The target was the glutaredoxin-like protein from Nakaseomyces.

Target sequence: MRSCLPRRLIQTATTGVSKGGVKLTLFSKPQCGLCEEAKEIIEDVLESDAIPKHNISMNIVNINQLNNKKWWDLYCFDIPVLHIEKDNDKESLFKMMHRIDEDVLVDKIQTYLK

Starting nanobody, numbered sequentially along the chain: QVQLQESGGGLVQAGGSLRLSCAASGRTSDLDMMGWFRQAPGKEREFVAAVTISDGITYYADSVKGRFTISRDNAKNTVFLQMNSLKPEDTAVYYCAGQDDRYDGSYKSEKTYWGKGTQVTVSS

Predicted structure:
């Protein structure tokens, strides 16, 4: 019998940080066929049973936006580029460029979530 | 499937000008963008300028903006880099690049093409 906490999601309201997660950042631009292919592959991986539904974030950066000039200068002829990072681990950055290998992506996410 | 050939490099005094050319041959209709990168001795290759093939939008690194102009001759599949007000720090090997980022699930994976480079030396 639950005793001291409200029944709604208060059981998940313990303070502090859960274990670290994985951050995905896709560098893209408009009207980029390879970028659309990469996005589809990443979405399919994240929806699969091989990948948990928690502790993974996905962000898309449009390098054509004015505030993203640093990323344009770095990646403009390498697009799409995917960064895969462990939360709170600056040494964990892994990059995939041009085409996204689904098996490599699954393996890297699984490894970083261990 | 795309070959890129640079020309126009050389030795020039500071404050002078050079015009680089890059001729593309092969399957040039596959290219979305062409541009220029440079690499000085002991440094990483860095972006200089680019132009989109379909609509002619241009991009420049901050270090060259206002001094360099990229342009394109559609009839000859040629991209130019007009370099004015040259400085010793512009000394580098300049590489032409071409990118094909269009998806076609049926053909080869090579998507970025590089020329062999042309030396630009700016003396003080």
């Amino acid at each position: 019998m639950r005793s001291c906490l409200p029944r709604r999601l208060i059981q998940t309201a313990t303070t502090g940080v859960s274990k670290g997660g994985v951050k995905l950042t896709l560098f893209s631009k408009p009207q980029c066929g390879l970028c659309e292919e990469a996005k589809e592959i990443i979405e399919d991986v994240l929806e699969s049973d091989a990948i948990p539904k928690h502790n993974i974030s996905m962000n898309i950066v449009n390098i054509n936006q004015l505030n993203n000039k640093k990323w344009w200068d770095l990646y403009c002829f390498d697009i799409p580029v995917l960064h895969i990072e462990k939360d709170n681990d600056k040494e964990s950055l892994f990059k995939m460029m041009h085409r996204i290998d689904e098996d490599v992506l699954v393996d890297k996410i699984q490894t970083y979530l261990k | 499937q795309v070959q890129l050939q640079e020309s126009g490099g050389g030795l020039v005094q500071a404050g002078g000008s050079l015009r680089l050319s890059c001729a593309a041959s092969g399957r040039t209709s596959d290219l979305d963008m062409m541009g220029w990168f440079r690499q000085a001795p002991g440094k990483e290759r860095e972006f200089v300028a680019a132009v989109t093939i379909s609509d002619g939008i241009t991009y420049y690194a901050d270090s060259v903006k206002g001094r360099f102009t990229i342009s394109r001759d559609n009839a000859k599949n040629t991209v130019f880099l007009q370099m004015n007000s040259l400085k010793p720090e512009d000394t580098a090997v300049y590489y032409c690049a071409g990118q094909d980022d269009r998806y076609d699930g049926s053909y080869k994976s090579e998507k970025t093409y590089w020329g062999k480079g042309t030396q630009v030396t700016v003396s003080s």

All structures and effects on binding described here were computed, and none was measured.

The first mutant, A97V+Q99R in CDR3, was expected to help. Valine rested against target F77, as alanine had. Arginine kept glutamine's contact with that ring and also reached target I79, packing against it and hydrogen bonding to its backbone. That longer reach probably outweighed the positive charge of nearby target K29, though neither edit was tested alone. Binder D32 also gained a salt bridge to K29, and binder A50 met target W72. This became the current lead.

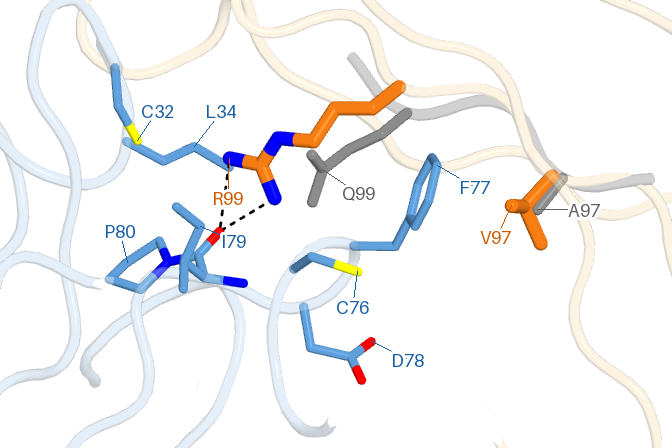
Q99R and A97V near target F77, I79 and L34, with old side chains in gray, new ones in orange and target residues in blue. Only one of the repeated predictions is pictured each time, with dashes for its possible hydrogen bonds; the description keeps to bonds found in a majority of the models.

M33F+T112L was expected to hurt badly, and no reliable pose emerged. In CDR1, M33 had lain against target W72, C76 and F77, where a rigid ring may fit less easily than flexible methionine. In CDR3, T112 had hydrogen bonded to the backbone of F77, which a leucine side chain cannot do. Either edit could have been responsible.

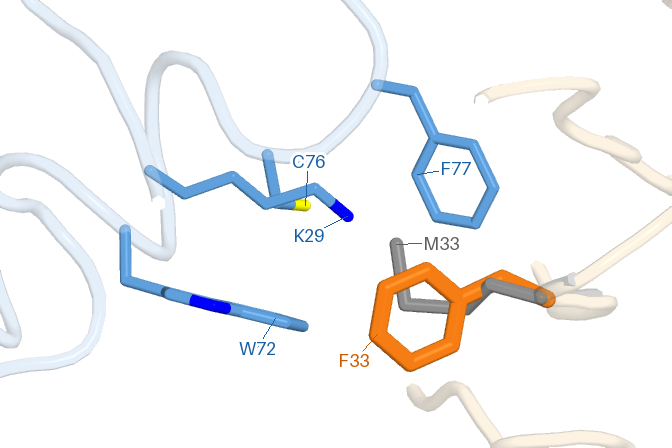
M33F overlaid on the earlier pose, beside target W72, C76 and F77.

V97A+D101N was expected to hurt, leaving the binder's placement uncertain. Alanine merely restored the starting residue beside target F77, so suspicion fell on CDR3's D101. Asparagine has a similar shape but lacks the charge behind its salt bridge to target K29.

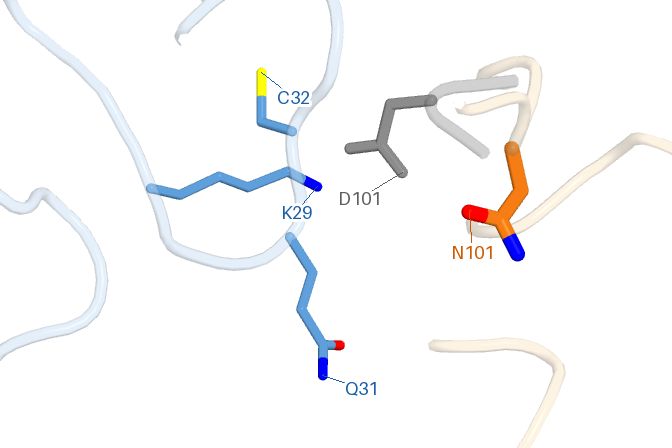
D101N beside target K29, Q31 and C32.

For G35L+S109P, the prediction was that it would hurt severely, and the complex could not be modelled with confidence. G35 in CDR1 had grazed target F77, and S109 in CDR3 had grazed target R99. Leucine may have crowded the space beside the ring, while proline may have restricted the loop's shape.

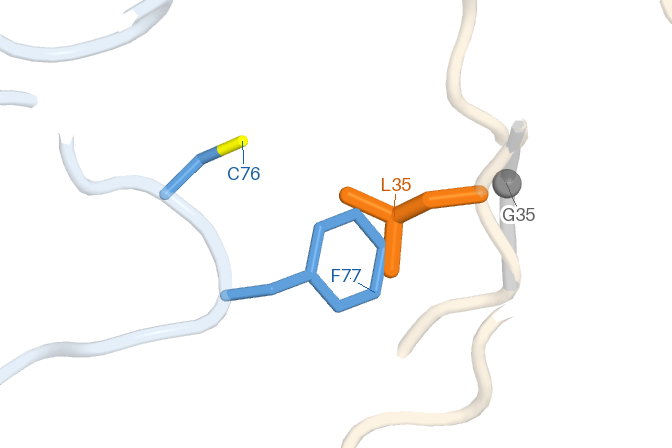
G35L superimposed on the earlier pose, with target C76 and F77.

G35I+G105L was also expected to hurt greatly, with no dependable pose. Isoleucine again put bulk where glycine had only brushed target F77. G105 in CDR3 had no lasting target contact, though its flexibility may have mattered to the loop.

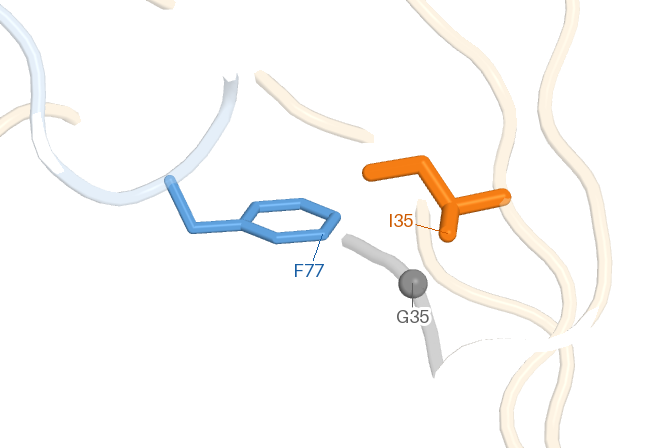
G35I next to target F77.

M33L+V97A+R99M was expected to hurt. The pose moved, and although all three new side chains met target F77, binder position 33 lost target W72 and C76. Methionine at 99 lost arginine's packing and hydrogen bond at target I79. The contacts of binder D32 with target K29 and binder A50 with W72 disappeared too. Hydrophobic contact with F77 apparently could not compensate for these losses.

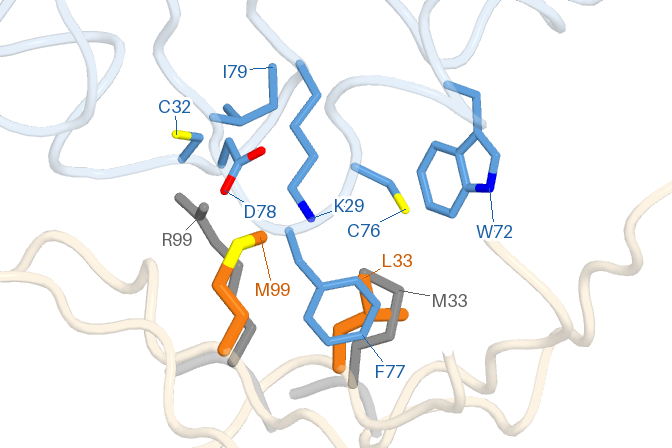
R99M and M33L among target W72, C76, F77 and I79.

R102G+K111P, both in CDR3, was expected to help. Neither old residue had a persistent target contact in the current lead. Proline now nestled against target L34 and H98, and glycine lightly touched target G33 and L34. Trading long, charged side chains for compact ones plausibly let the loop settle closer. Although binder D32 lost its salt bridge and binder A50 its contact with target W72, this mutant became the current lead.

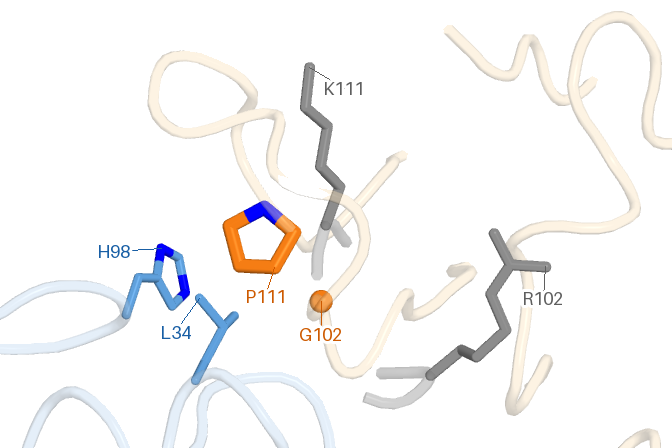
K111P and R102G with target L34 and H98.

M34L+Y59F+D101A was expected to hurt heavily and gave no trustworthy pose. M34 in CDR1 had only skimmed target F77, and phenylalanine preserved the ring that Y59 in CDR2 had laid on target W72. Alanine at 101 seemed the likeliest cause: it removed the salt bridge to target K29 and may have unsettled that position's backbone hydrogen bonds to target G33 and L34.

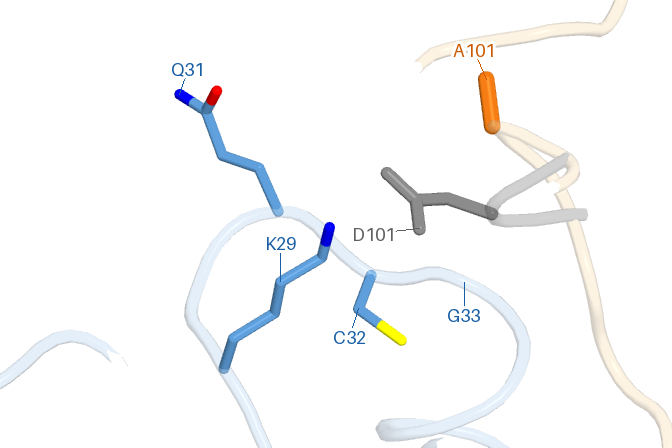
D101A placed on the earlier pose, near target K29, Q31, C32 and G33.

G102M+P111S+T112K in CDR3 was expected to hurt by a wide margin. Methionine made only glancing contact with target L34 and R99. Serine replaced proline's packing on target L34 and H98 with a hydrogen bond to H98. Lysine lay against target F77, D78 and H98 and formed a salt bridge with D78, but gave up threonine's hydrogen bond to the F77 backbone. The new polar contacts may have been too exposed to repay what was lost.

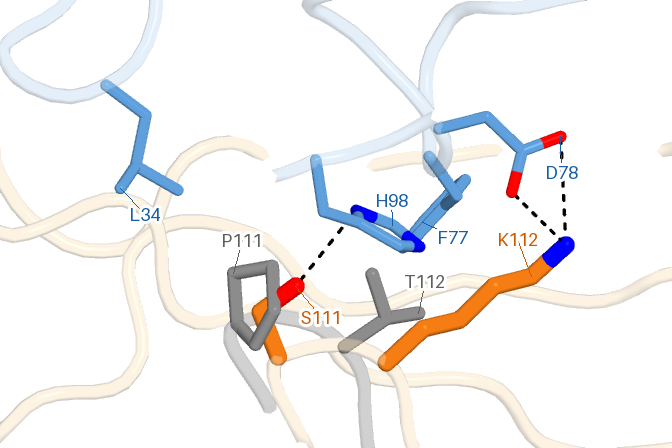
T112K and P111S beside target L34, F77, D78 and H98.

With G35R+Y59R+S109T, the edits were expected to hurt sharply, and no convincing pose was found. One arginine introduced bulk and charge next to target F77, while the other replaced the aromatic ring against target W72. Both plausibly suited this hydrophobic patch poorly. S109 had no stable target contact to lose.

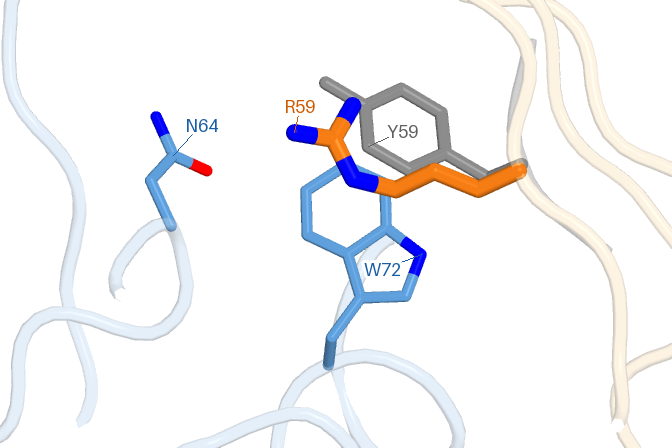
Y59R overlaid on the earlier pose, with target N64 and W72.

M33L+R99K+E110P was expected to make little difference. Leucine matched methionine's contacts with target W72, C76 and F77. Lysine kept arginine's packing and its hydrogen bond to the target I79 backbone, and also touched target D78, suggesting that either long, basic side chain could serve. Proline in CDR3 lost glutamate's hydrogen bond to target H98, while binder Y107 gained contact with target L34. The current lead was retained.

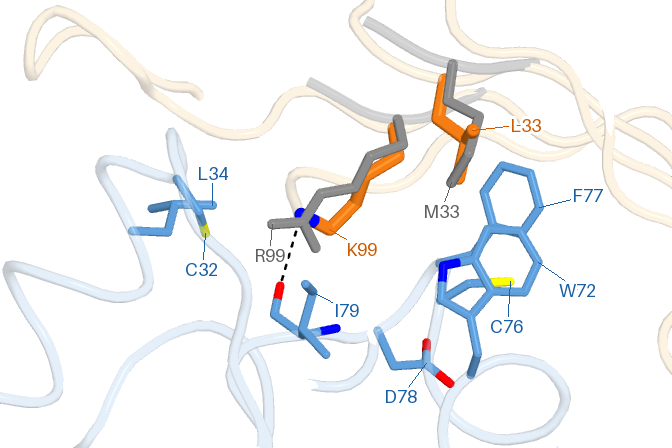
R99K and M33L near target W72, C76, F77, D78 and I79.

R99M+D101Y was expected to hurt considerably, and its pose was unresolved. Methionine could not supply the side-chain hydrogen bond to target I79, and bulky, neutral tyrosine could not form the salt bridge to target K29. Losing both polar anchors probably left CDR3 poorly positioned.

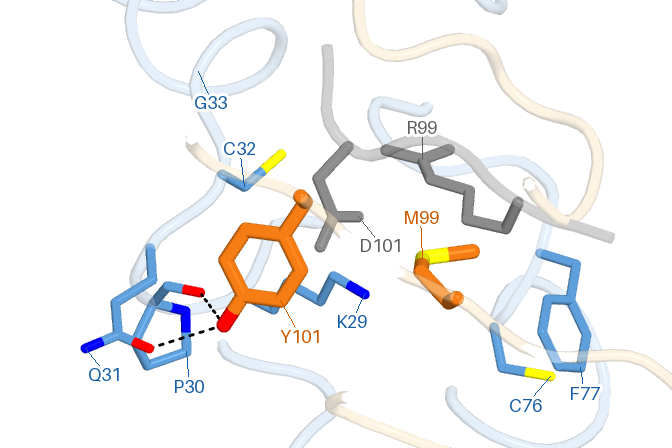
D101Y and R99M with target K29, C32, G33 and F77.

M33L+V97A+Y103N was expected to help. Leucine kept target W72 and F77 while losing C76, and alanine met F77 as valine had. In CDR3, tyrosine had scarcely reached target G33, whereas asparagine hydrogen bonded to the backbones of target Q31 and G33. Its small amide was the likeliest source of the gain, although no mutant isolated it. The other two edits had hurt when combined with R99M, which now pointed to that methionine as the earlier problem. This mutant became the current lead.

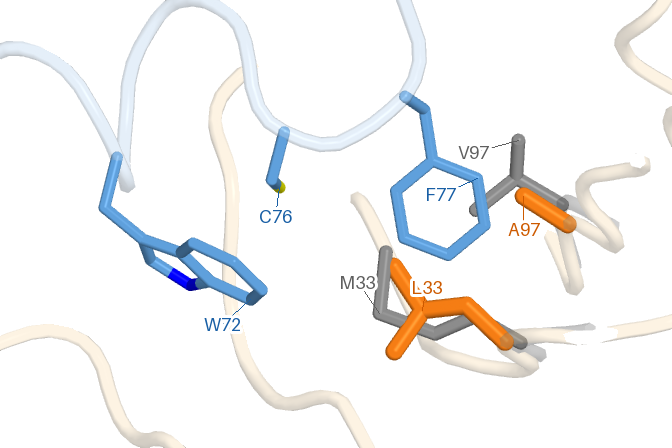
M33L and V97A against target W72, C76 and F77.

K108S+S109G was expected to hurt markedly, yielding no credible pose. Neither CDR3 residue had been in regular contact with the target, so the contacts did not explain the result.

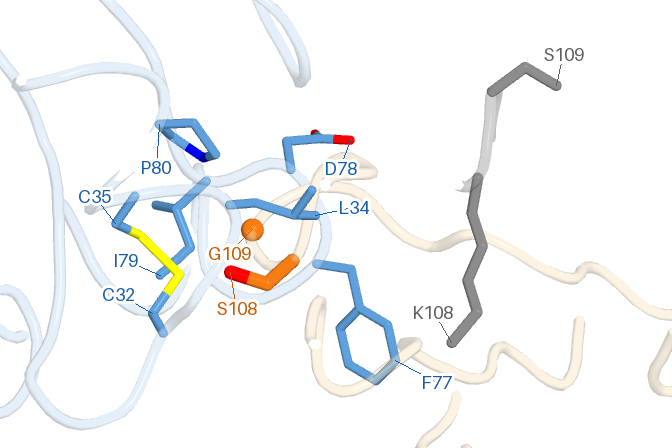
S109G and K108S superimposed on the earlier pose, with target L34, F77, D78 and I79.

D30G+S109G was expected neither to help nor to hurt. Position 30 in CDR1 had no sustained target contact before or after. Glycine at 109 gained a backbone hydrogen bond to target R99, without a clear benefit, and the current lead stayed.

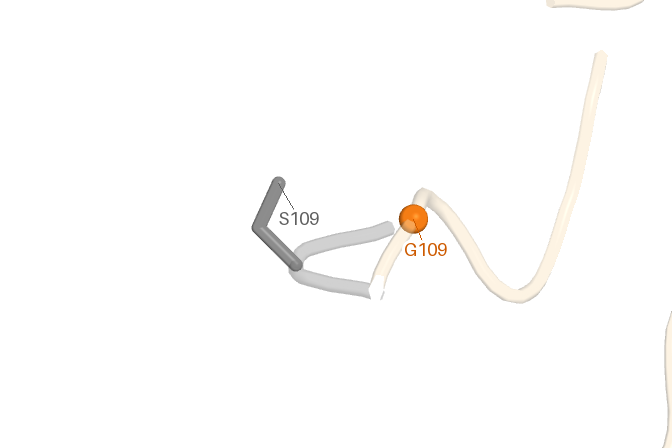
S109G with the old binder laid onto the new pose and no target residue close enough to draw.

Y59W+A97Y+D101Q was expected to hurt a great deal, and the binder could not be placed reliably. Larger rings replaced the residues packed against target W72 and F77, possibly crowding them. Glutamine also removed the charge that had paired with target K29, so blame could not be assigned to one edit.

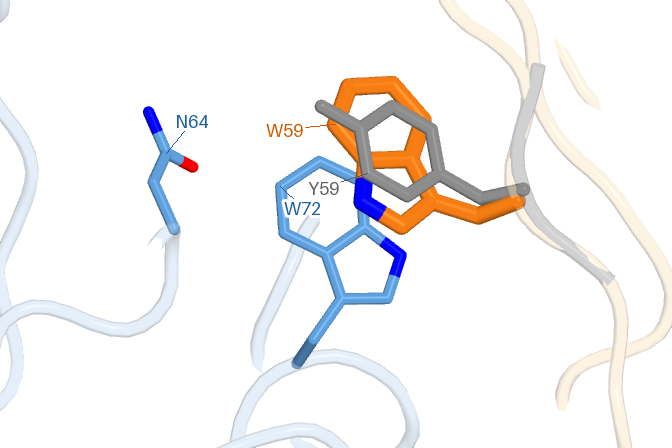
Y59W placed on the earlier pose, beside target N64 and W72.

For L33V+P111W, the edits were expected to hurt severely, with no well-defined pose. Shorter valine may have failed to span target W72 and F77 as leucine had. Tryptophan may have been too large for proline's place against target H98, and it also removed a constraint on the loop.

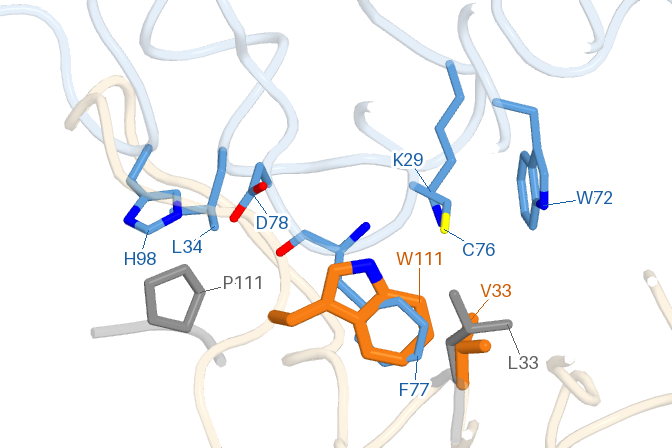
P111W and L33V overlaid on the earlier pose, near target W72, F77 and H98.

D30G+K108S+S109G was expected to have essentially no effect and was not carried forward. Position 30 still made no consistent contact, the new residues at 108 and 109 brushed target R99, and binder E110 gained a hydrogen bond to target H98. Without D30G the same pair had fared far worse, a contrast the contacts did not explain and a reason to treat that earlier result cautiously.

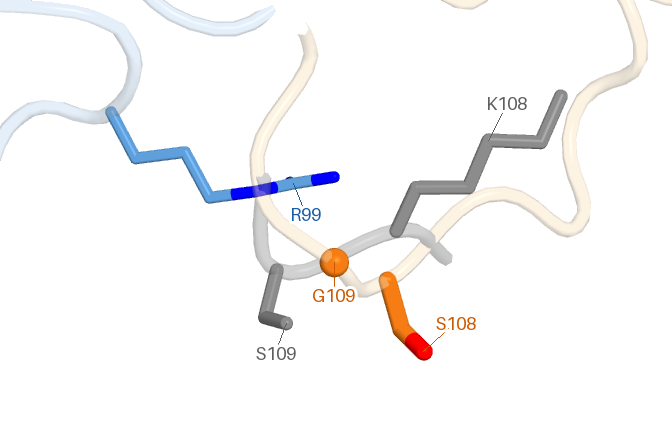
S109G and K108S beside target R99.

G35D+Y59E+G98N was expected to hurt greatly, and no pose could be trusted. The glycines, at 35 in CDR1 and 98 in CDR3, had both just touched target F77, so their replacements probably forced polar bulk against the ring. Glutamate also replaced the aromatic partner of target W72 with a charge.

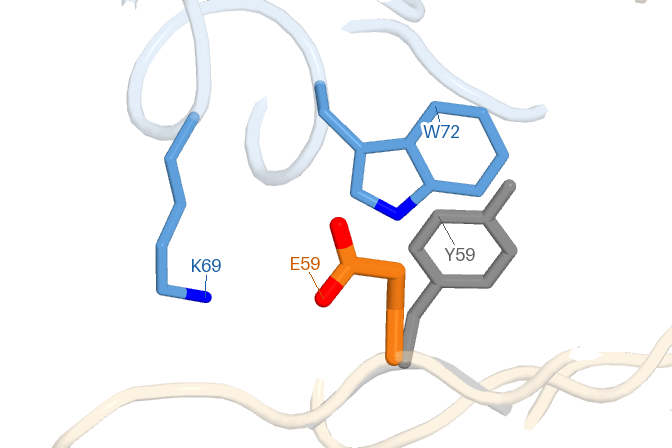
Y59E superimposed on the earlier pose, with target K69 and W72.

The best design overall came from the M33L+V97A+Y103N mutant and differed from the start by M33L+Q99R+R102G+Y103N+K111P. Its predicted binding was far better than that of the starting nanobody, with moderate confidence in the interface.

Final sequence: QVQLQESGGGLVQAGGSLRLSCAASGRTSDLDLMGWFRQAPGKEREFVAAVTISDGITYYADSVKGRFTISRDNAKNTVFLQMNSLKPEDTAVYYCAGRDDGNDGSYKSEPTYWGKGTQVTVSS

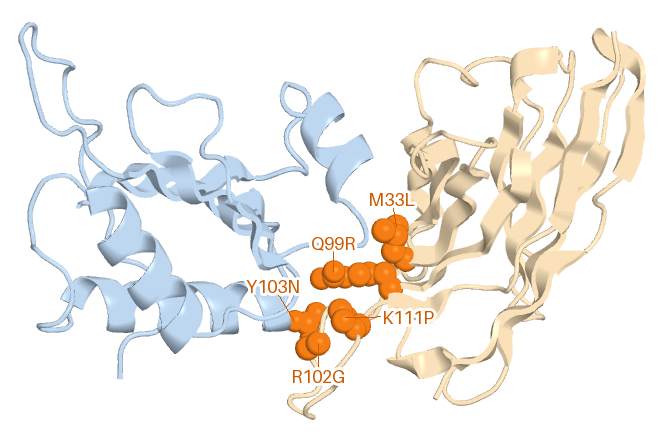
The whole final complex, with the target in pale blue, the binder in pale orange and side chains that differ from the start as orange spheres.

The predictions favored a close hydrophobic fit around target F77 and W72. Binder L33, F37, A50, A97, R99 and T112 surrounded F77, while L33, F47 and Y59 covered W72. Leucine or methionine suited position 33, and alanine or valine suited 97. Alongside this patch, framework Y60 and D62 held target K69 through a backbone hydrogen bond and a salt bridge, though neither was varied.

In CDR3, the predictions favored polar groups that reached the target's backbone: arginine or lysine at 99 for I79, threonine at 112 for F77, and asparagine at 103 for Q31 and G33. They also favored aspartate at 101, pairing with target K29 while its backbone bonded to G33 and L34. Compact residues completed the loop, with glycine at 102 and proline at 111, the latter against target H98.

Every mutant that replaced binder G35, Y59, D101 or T112, or put methionine at 99, was expected to hurt. Because those edits always came with others, the individual warnings remained inferences. Taken together, the predictions argued against adding bulk or charge around target F77 and W72, neutralizing the partner of K29, or giving up a backbone hydrogen bond for a new salt bridge.